Mutating a minibinder against pyridoxamine 5'-phosphate oxidase

The target, pyridoxamine 5'-phosphate oxidase from Alcaligenaceae: MSEQSELLKHLQQLLRSKRSASFATLTNQGEPFVSMVPFAIDTQHAHFVIHISEFAAHTRYLLQRPTASLMLCTSEEEDKPVHDLSRVTFQVNAIAQERGTTSWAYYRDVYLNRFPDVEFMTHFKDFNFFALEITRIRQVAGFGAAKTLDVSEVQSLIKTL

The starting binder, a 91-residue minibinder: MKISYGVDENGNPYIYDEEEGVRIYQVTDEDGNEVTLDIKPGELDLEDFKQLLEALEQFRETLKERGASPKLIYHIELAIENVKENIEQLE

Modelled complex:
């Protein structure tokens, strides 16, 4: 309880401070492909939200295979050992949001709440919103413990953000 | 798909799908603040992406000459880089 409560506090801080993540998808051949995505947080449904172009390779891969991973890591600092970096990996399923629907408008508002300066990009029809539903969480805290976190507890945490 | 580049009567650039008879990438206001695209990238092959790259590069140059906003230029540059990535993945 105390150790897991401390891990959840570390996760909360990471989710509040990081606005971009490493994003892993599978190519059509089943090979890993890693890119970077900015993300927002849907605190009502405990989803991540991304806004990516149909021209981007990760979008094509995601539409073919909606399984992906999202990894957040604290920033490197010159005086800190890299092996102490706190990081978390989320396994996710992507749910494309169809333009013109209520769901699309909802996720647009969630995304723009975090990134108000990119409102102009929501007018580009080649960009799509995806809701990323969390299926598994693996955390590595700075004190060396790797743990699989309970999805429902993480979802409850996200809903309090 | 057969993709061509054009400029309308107001000097606004567009990209045209000659087979479907529609504009697939165009500026939607005079200030260049909104660009629409009606293309389905999952339906494009390597030769389509190469044609699209060439058209987007001309689109960008026309917008730069018109003094388009940095936000619109950013979008076009991002589209160009994404199309280049698709070409690399398909070659």
């Amino acid at each position: 309880m105390s150790e897991q409560s401390e891990l959840l506090k570390h996760l909360q801080q990471l989710l509040r401070s990081k606005r971009s993540a490493s994003f892993a998808t599978l190519t059509n051949q089943g090979e890993p492909f890693v890119s970077m995505v900015p993300f927002a947080i849907d605190t009502q449904h405990a989803h991540f939200v991304i806004h990516i172009s149909e021209f981007a390779a990760h979008t094509r891969y995601l539409l073919q295979r909606p399984t992906a991973s999202l990894m957040l890591c604290t920033s490197e600092e010159e005086d800190k050992p890299v092996h102490d970096l706190s990081r978390v990996t989320f396994q996710v399923n992507a749910i494309a949001q169809e333009r013109g629907t209520t769901s699309w408008a909802y996720y647009r508002d969630v995304y723009l709440n975090r990134f108000p300066d990119v409102e102009f990009m929501t007018h580009f029809k080649d960009f799509n919103f995806f809701a990323l539903e969390i299926t598994r969480i693996r955390q590595v805290a700075g004190f060396g413990a790797a743990k699989t976190l309970d999805v429902s507890e993480v979802q409850s945490l996200i809903k309090t953000l | 798909m057969k993709i061509s580049y054009g400029v309308d009567e107001n000097g606004n650039p567009y990209i045209y799908d000659e087979e479907e008879g529609v504009r697939i990438y165009q500026v939607t206001d005079e200030d260049g603040n909104e660009v629409t695209l009606d293309i389905k990238p999952g339906e494009l092959d390597l030769e389509d992406f190469k044609q699209l790259l060439e058209a987007l590069e001309q689109f960008r140059e026309t917008l730069k000459e018109r003094g388009a906003s940095p936000k619109l230029i950013y979008h076009i540059e991002l589209a160009i880089e994404n199309v280049k990535e698709n070409i690399e993945q398909l070659e």

The site spanned two stretches of the target. One ran from Ser53 through loop residue Phe55 into a helix bearing Arg60 and Tyr61. The other ran from Phe120 to Phe127 and included a loop of Phe124, Lys125 and Asp126. The binder initially faced them mostly with helix 2, helped by strand 4, the following loop and helix 1. All structures and binding effects here were computed, not measured.

The first round made Gly42Ser/Asn82Glu, and the predicted grip on the target tightened greatly. In the binder's loop, Ser42 reached the target's Arg60, where glycine had made no lasting contact. On helix 2, Glu82 lay against the target's Phe55 and Ala56, as asparagine had. The binder's Tyr25 also gained a hydrogen bond to Asp126, and its Val35 paired backbones with Lys125. Neither mutation could be credited alone, and both were carried forward.

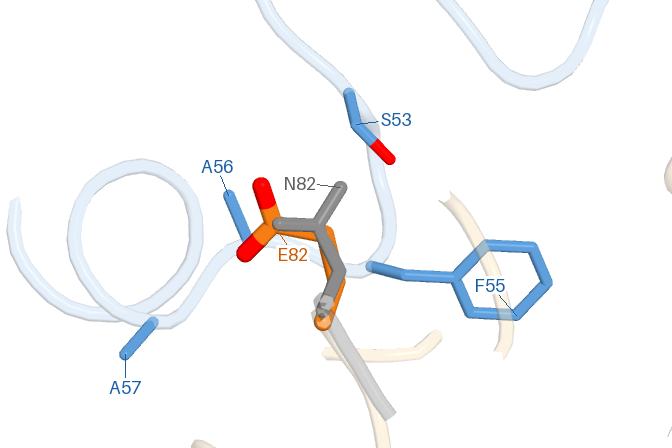
Asn82Glu beside target Ser53, Phe55, Ala56 and Ala57, with the old side chain gray, the new one orange and target residues blue. Throughout, dashed lines are the polar contacts of just the one model drawn; a bond that most other predictions lack is treated as absent in the text.

For Phe59Met/Ala79Thr, the modelled interface bound better. Position 59, on helix 1, had no stable target contact before or after, while position 79, on helix 2, stayed against the target's Phe55. Threonine may have filled the space beside that ring more fully, but the contacts did not establish this. The pair joined the running best.

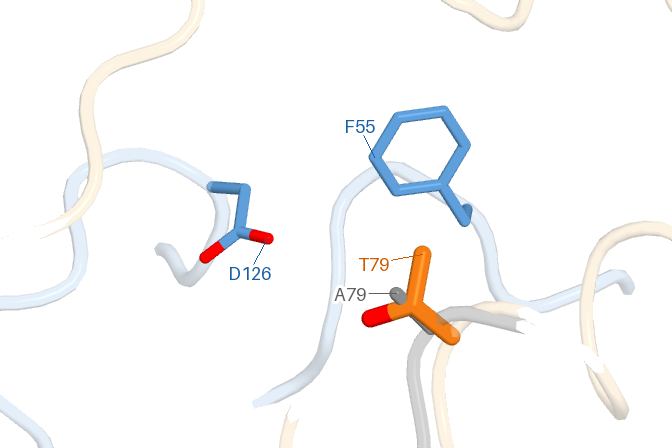
Ala79Thr with target Phe55 and Asp126.

With Leu72Lys, predicted recognition of the target deteriorated. This helix 2 leucine had only grazed the target's Phe124, and lysine lost even that. The binder's Val35 also came away from Phe124 and Lys125, suggesting that the nonpolar leucine had helped seat the nearby strand. Leucine stayed.

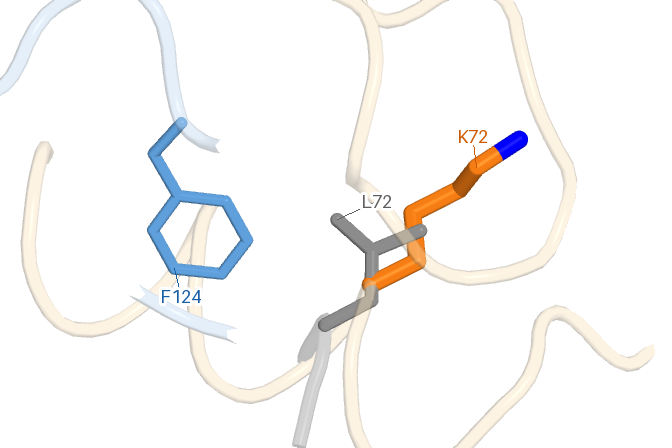
Leu72Lys with target Phe124.

Leu44Ala lowered the predicted affinity sharply relative to the running best. Neither side chain at this loop position held on to the target, yet the binder's Tyr25 lost Asp126 and its His75 lost Phe127. The effect was probably indirect, with leucine supporting the binder's own shape. The mutation was dropped.

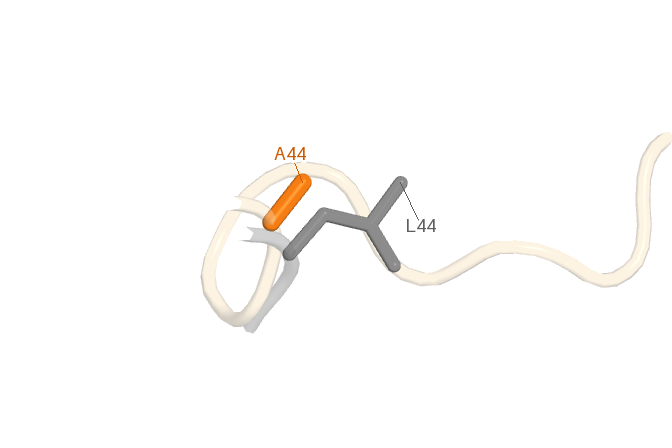
Leu44Ala, with no target residue near enough to draw.

Next came Glu85Leu, whose computed effect was unfavorable for binding. Glutamate on helix 2 had rested against the target's Phe33, whereas leucine made no persistent contact. A greasier side chain apparently offered nothing without reaching the ring, and glutamate was retained.

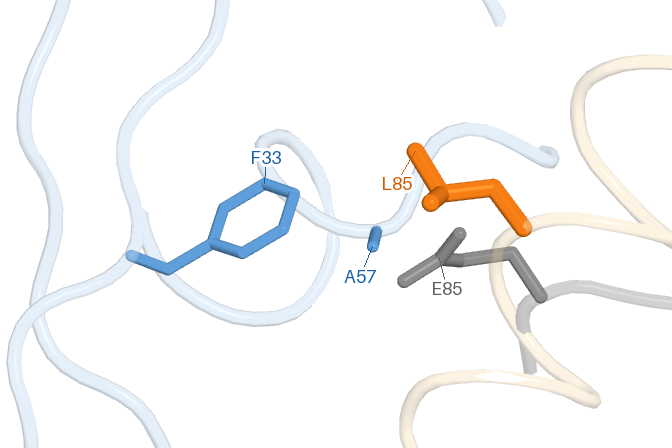
Glu85Leu with target Phe33 and Ala57.

After Val35Glu/Ser42His, expected affinity worsened. On strand 4, valine had packed against the target's Phe124 and made a backbone hydrogen bond with Lys125, which glutamate merely brushed. In the loop, His42 still touched Arg60. Losing a branched, strand-favoring residue was a plausible cause, though histidine could have contributed. Neither was kept.

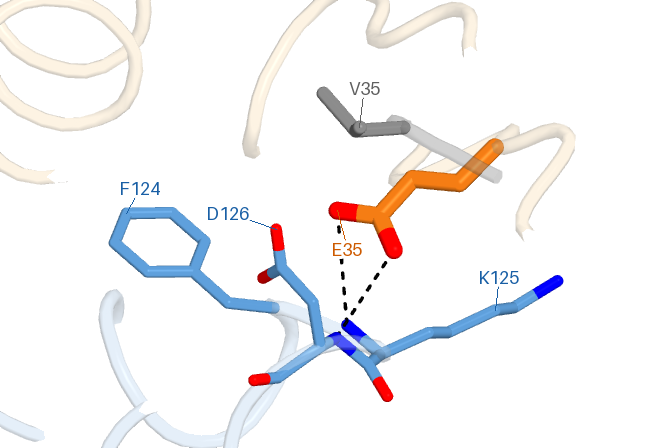
Val35Glu near target Phe124, Lys125 and Asp126, with the old binder laid onto the new pose.

The modelled grip of the Leu44Glu variant loosened. Unlike leucine, the loop glutamate hydrogen-bonded to the target's Asn28, and the binder's Glu43 gained polar contacts too. However, the binder's Tyr25 left both Phe55 and Asp126. As with alanine, removing this leucine seemed to unsettle a more valuable contact elsewhere, so it remained.

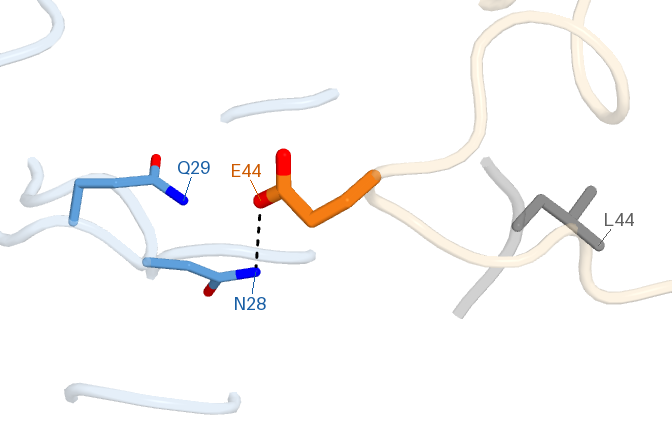
Leu44Glu near target Asn28 and Gln29, with the old binder laid onto the new pose.

For Tyr25Trp/Glu34Thr, the interface was predicted to bind far worse. Tyr25, on strand 3, had packed against the target's Phe55 and Asp126 and hydrogen-bonded to the latter. Tryptophan, bulkier and lacking the hydroxyl, hardly reached Asp126. On strand 4, Thr34 gave up glutamate's salt bridge to the target's Lys125. Either loss could have mattered, and the pair was discarded.

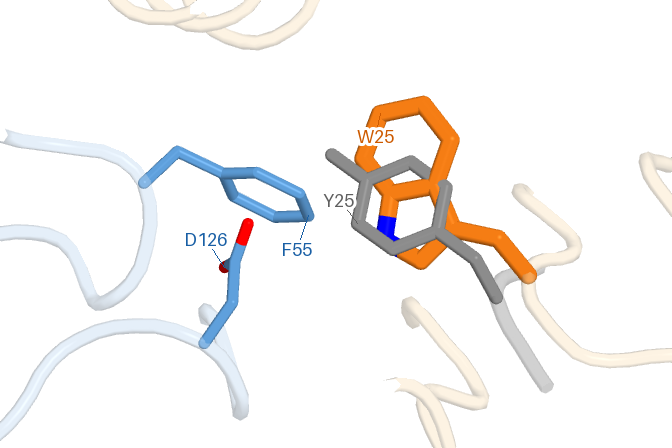
Tyr25Trp with target Phe55 and Asp126.

Once Leu56Phe was made, predicted recognition improved. Leucine on helix 1 had not reliably reached the target, but phenylalanine met its Phe55. The binder's Leu52 and Val83 lost touch with that ring in this model, so the new aromatic pairing presumably more than compensated. This became the running best.

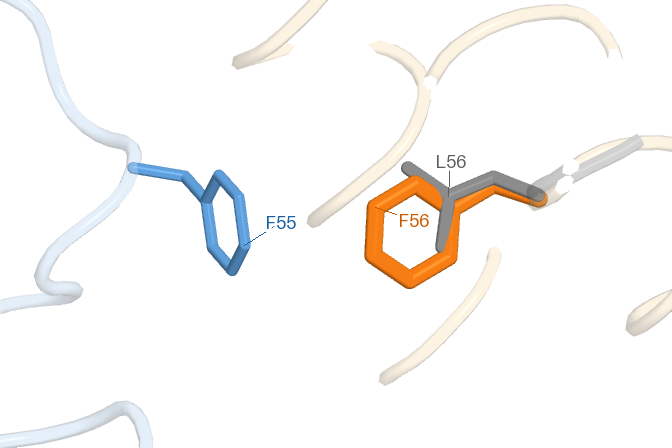
Leu56Phe with target Phe55.

His75Tyr/Thr79Asn, both on helix 2, greatly decreased the computed affinity. Tyr75 kept histidine's contacts with the target's Phe124, Asp126 and Phe127, including the hydrogen bond to Asp126, and Asn79 still touched Phe55. The binder's Tyr25, however, lost its own bond to Asp126. Crowding by the larger ring or extra polarity beside Phe55 might have been responsible. Both were set aside.

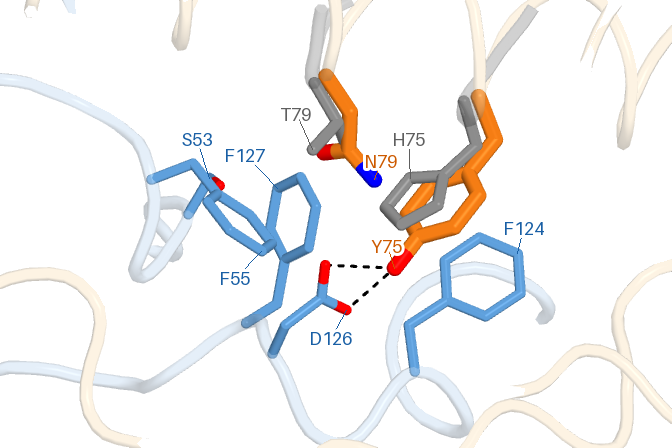
His75Tyr/Thr79Asn with target Ser53, Phe55, Phe124, Asp126 and Phe127.

The predicted effect of Asn86Thr was favorable for binding. Asparagine on helix 2 had hydrogen-bonded to the target's Phe55 backbone and to Arg60, while threonine bonded to the backbone at Phe55 and Ala57. Arg60 now bonded to the binder's loop backbone at Pro41, Ser42 and Leu44. The shorter side chain may have freed the arginine to settle there, and it was carried forward.

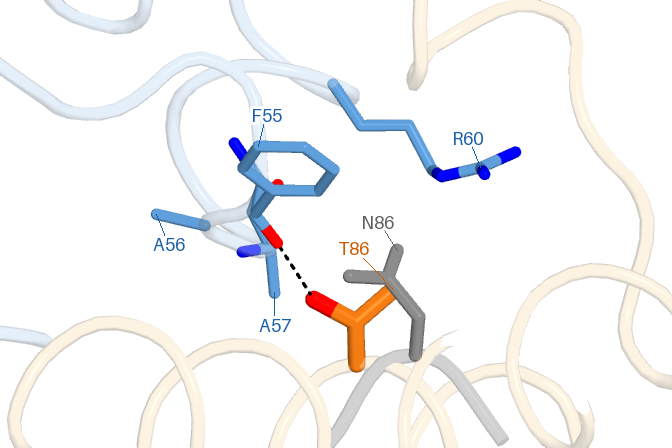
Asn86Thr with target Phe55, Ala56, Ala57 and Arg60.

With Thr36Glu/Tyr74Phe, expected affinity was roughly maintained. On strand 4, Glu36 formed a salt bridge with the target's Lys125, which threonine had only skimmed. On helix 2, Phe74 grazed Phe120, where tyrosine had lacked a firm contact. These additions brought no clear benefit and were not adopted.

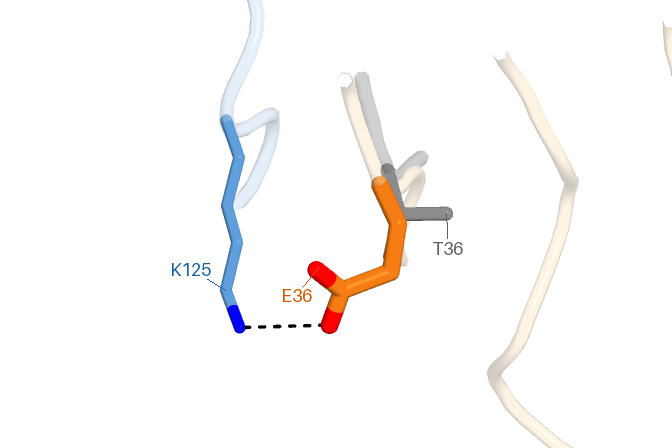
Thr36Glu with target Lys125.

The predicted grip of the Phe49Val variant neither tightened nor loosened appreciably. The helix 1 phenylalanine had leaned on the target's Phe55, while valine just brushed Arg60. The other binder residues around Phe55 probably made this contact dispensable. The running best was unchanged.

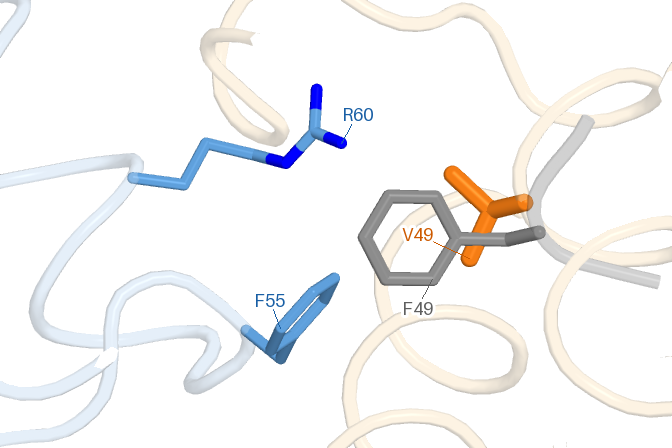
Phe49Val with target Phe55 and Arg60.

For Glu34Tyr, the modelled interface bound about the same. By now this strand 4 glutamate only skimmed the target's Phe124. Tyrosine packed against His123 instead, while the binder's Glu85 lost Phe33. The exchange looked roughly even, and glutamate stayed.

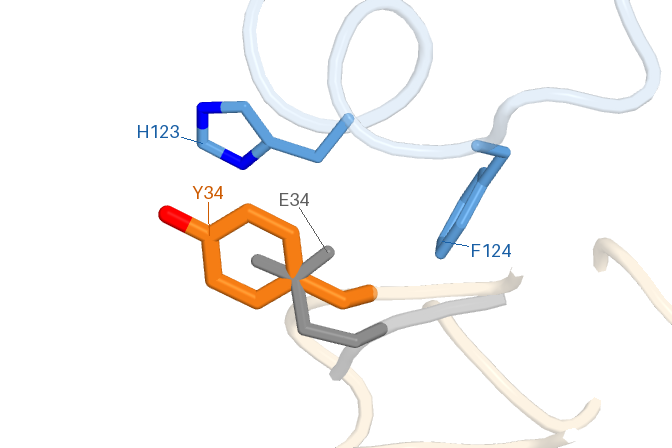
Glu34Tyr with target His123 and Phe124.

With Tyr25Arg/Phe56Lys, predicted recognition deteriorated severely. Arginine on strand 3 kept none of tyrosine's contacts, despite the negative charge on the target's Asp126. Lys56 on helix 1 still touched Phe55, but put a charged side chain beside a nonpolar ring. The binder's Val35 also lost its backbone pairing. The blame could not be divided, and neither mutation was kept.

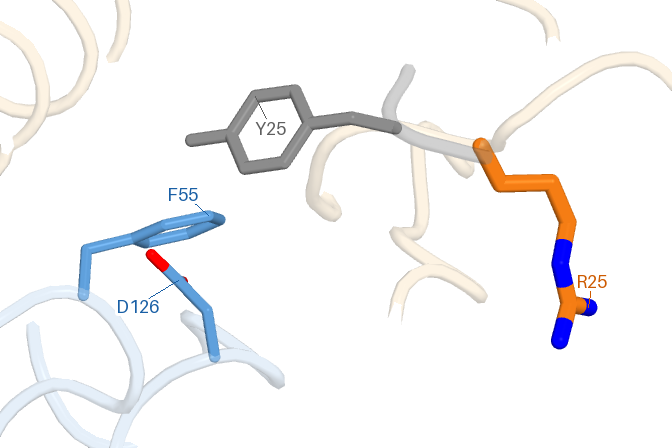
Tyr25Arg with target Phe55 and Asp126.

Tyr25Lys on its own left the computed affinity far below the running best. The strand 3 lysine formed a salt bridge with the target's Asp126 and touched Phe124, but Phe55 was abandoned and the binder's Val35 again came loose. Together with the tryptophan and arginine variants, this suggested that the position needed tyrosine's combination of ring packing and a well-placed hydroxyl. Tyrosine was retained.

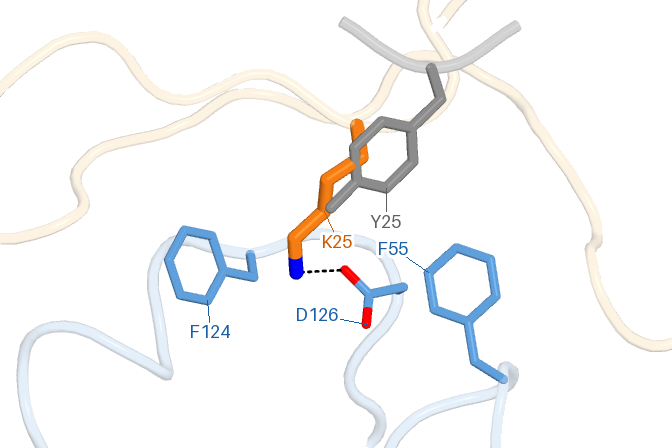
Tyr25Lys with target Phe55, Phe124 and Asp126.

Ser42Asp/Phe56Gly was predicted to be strongly unfavorable for binding. The loop aspartate lost serine's packing and backbone bond with the target's Arg60, and glycine on helix 1 lost Phe55. The binder shifted on the target, and its Tyr25 disengaged. Glycine could have both left a cavity and weakened the helix, though its share was not isolated. The pair was rejected.

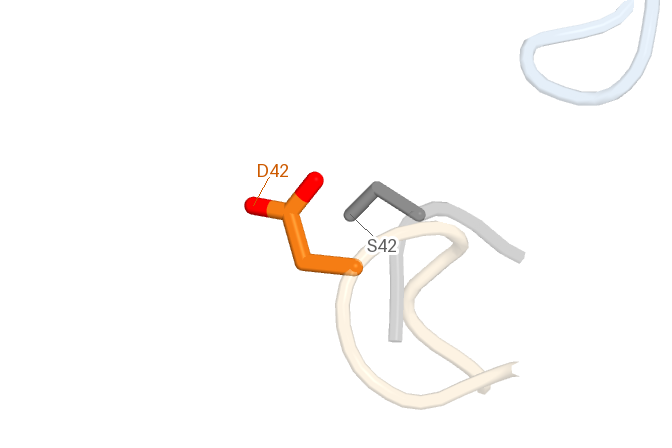
Ser42Asp, with the old binder laid onto the new pose and no target residue near enough to draw.

With Thr36Glu alone, predicted affinity held about steady. The strand 4 glutamate again turned a glancing touch into a salt bridge with the target's Lys125, while the binder's His75 lost packing against Asp126. Such a pair may barely repay the cost of shedding water, and the mutation was not kept.

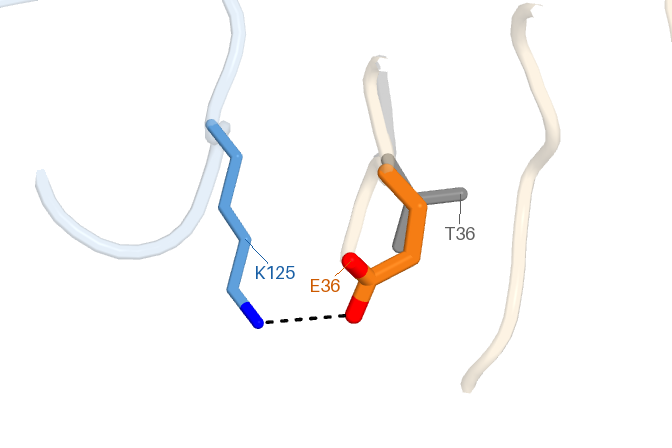
Thr36Glu with target Lys125.

The best design overall was therefore the one reached with Asn86Thr, carrying Gly42Ser/Leu56Phe/Phe59Met/Ala79Thr/Asn82Glu/Asn86Thr. It was predicted to bind far better than the start, with a confidently modelled interface.

Its sequence: MKISYGVDENGNPYIYDEEEGVRIYQVTDEDGNEVTLDIKPSELDLEDFKQLLEAFEQMRETLKERGASPKLIYHIELTIEEVKETIEQLE

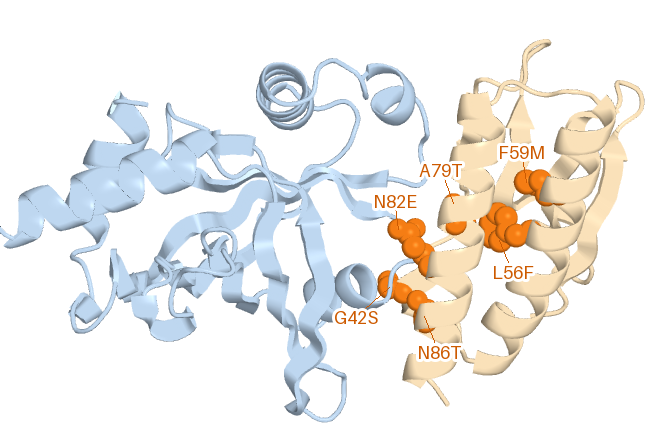
The whole final complex, with the target pale blue, the binder pale orange and side chains differing from the start as orange spheres.

Overall, the predictions favored a mostly nonpolar pocket around the target's Phe55, built from the binder's Tyr25, Leu37, Pro41, Phe49, Leu52, Phe56, Thr79 and Val83. An aromatic ring helped at 56, while 49 tolerated something smaller. At the target's other loop, they favored Tyr25 and His75 hydrogen-bonding to Asp126, with Val35 covering Phe124 and pairing backbones with Lys125.

On the Arg60 side, the models preferred a short hydroxyl side chain at binder position 86 to bond with the target's backbone, leaving the arginine to the loop around Ser42. The binder's Glu82 bonded to Ser53, Glu85 rested on Phe33, and Gln89 bonded to Tyr61.

The predictions argued against replacing the binder's Tyr25, putting leucine at 85, or giving up Leu44 and Leu72, which mattered despite little side-chain contact with the target. Extra salt bridges brought no computed gain, and new polar contacts did not make up for disturbing Tyr25 where it spanned the target's Phe55 and Asp126.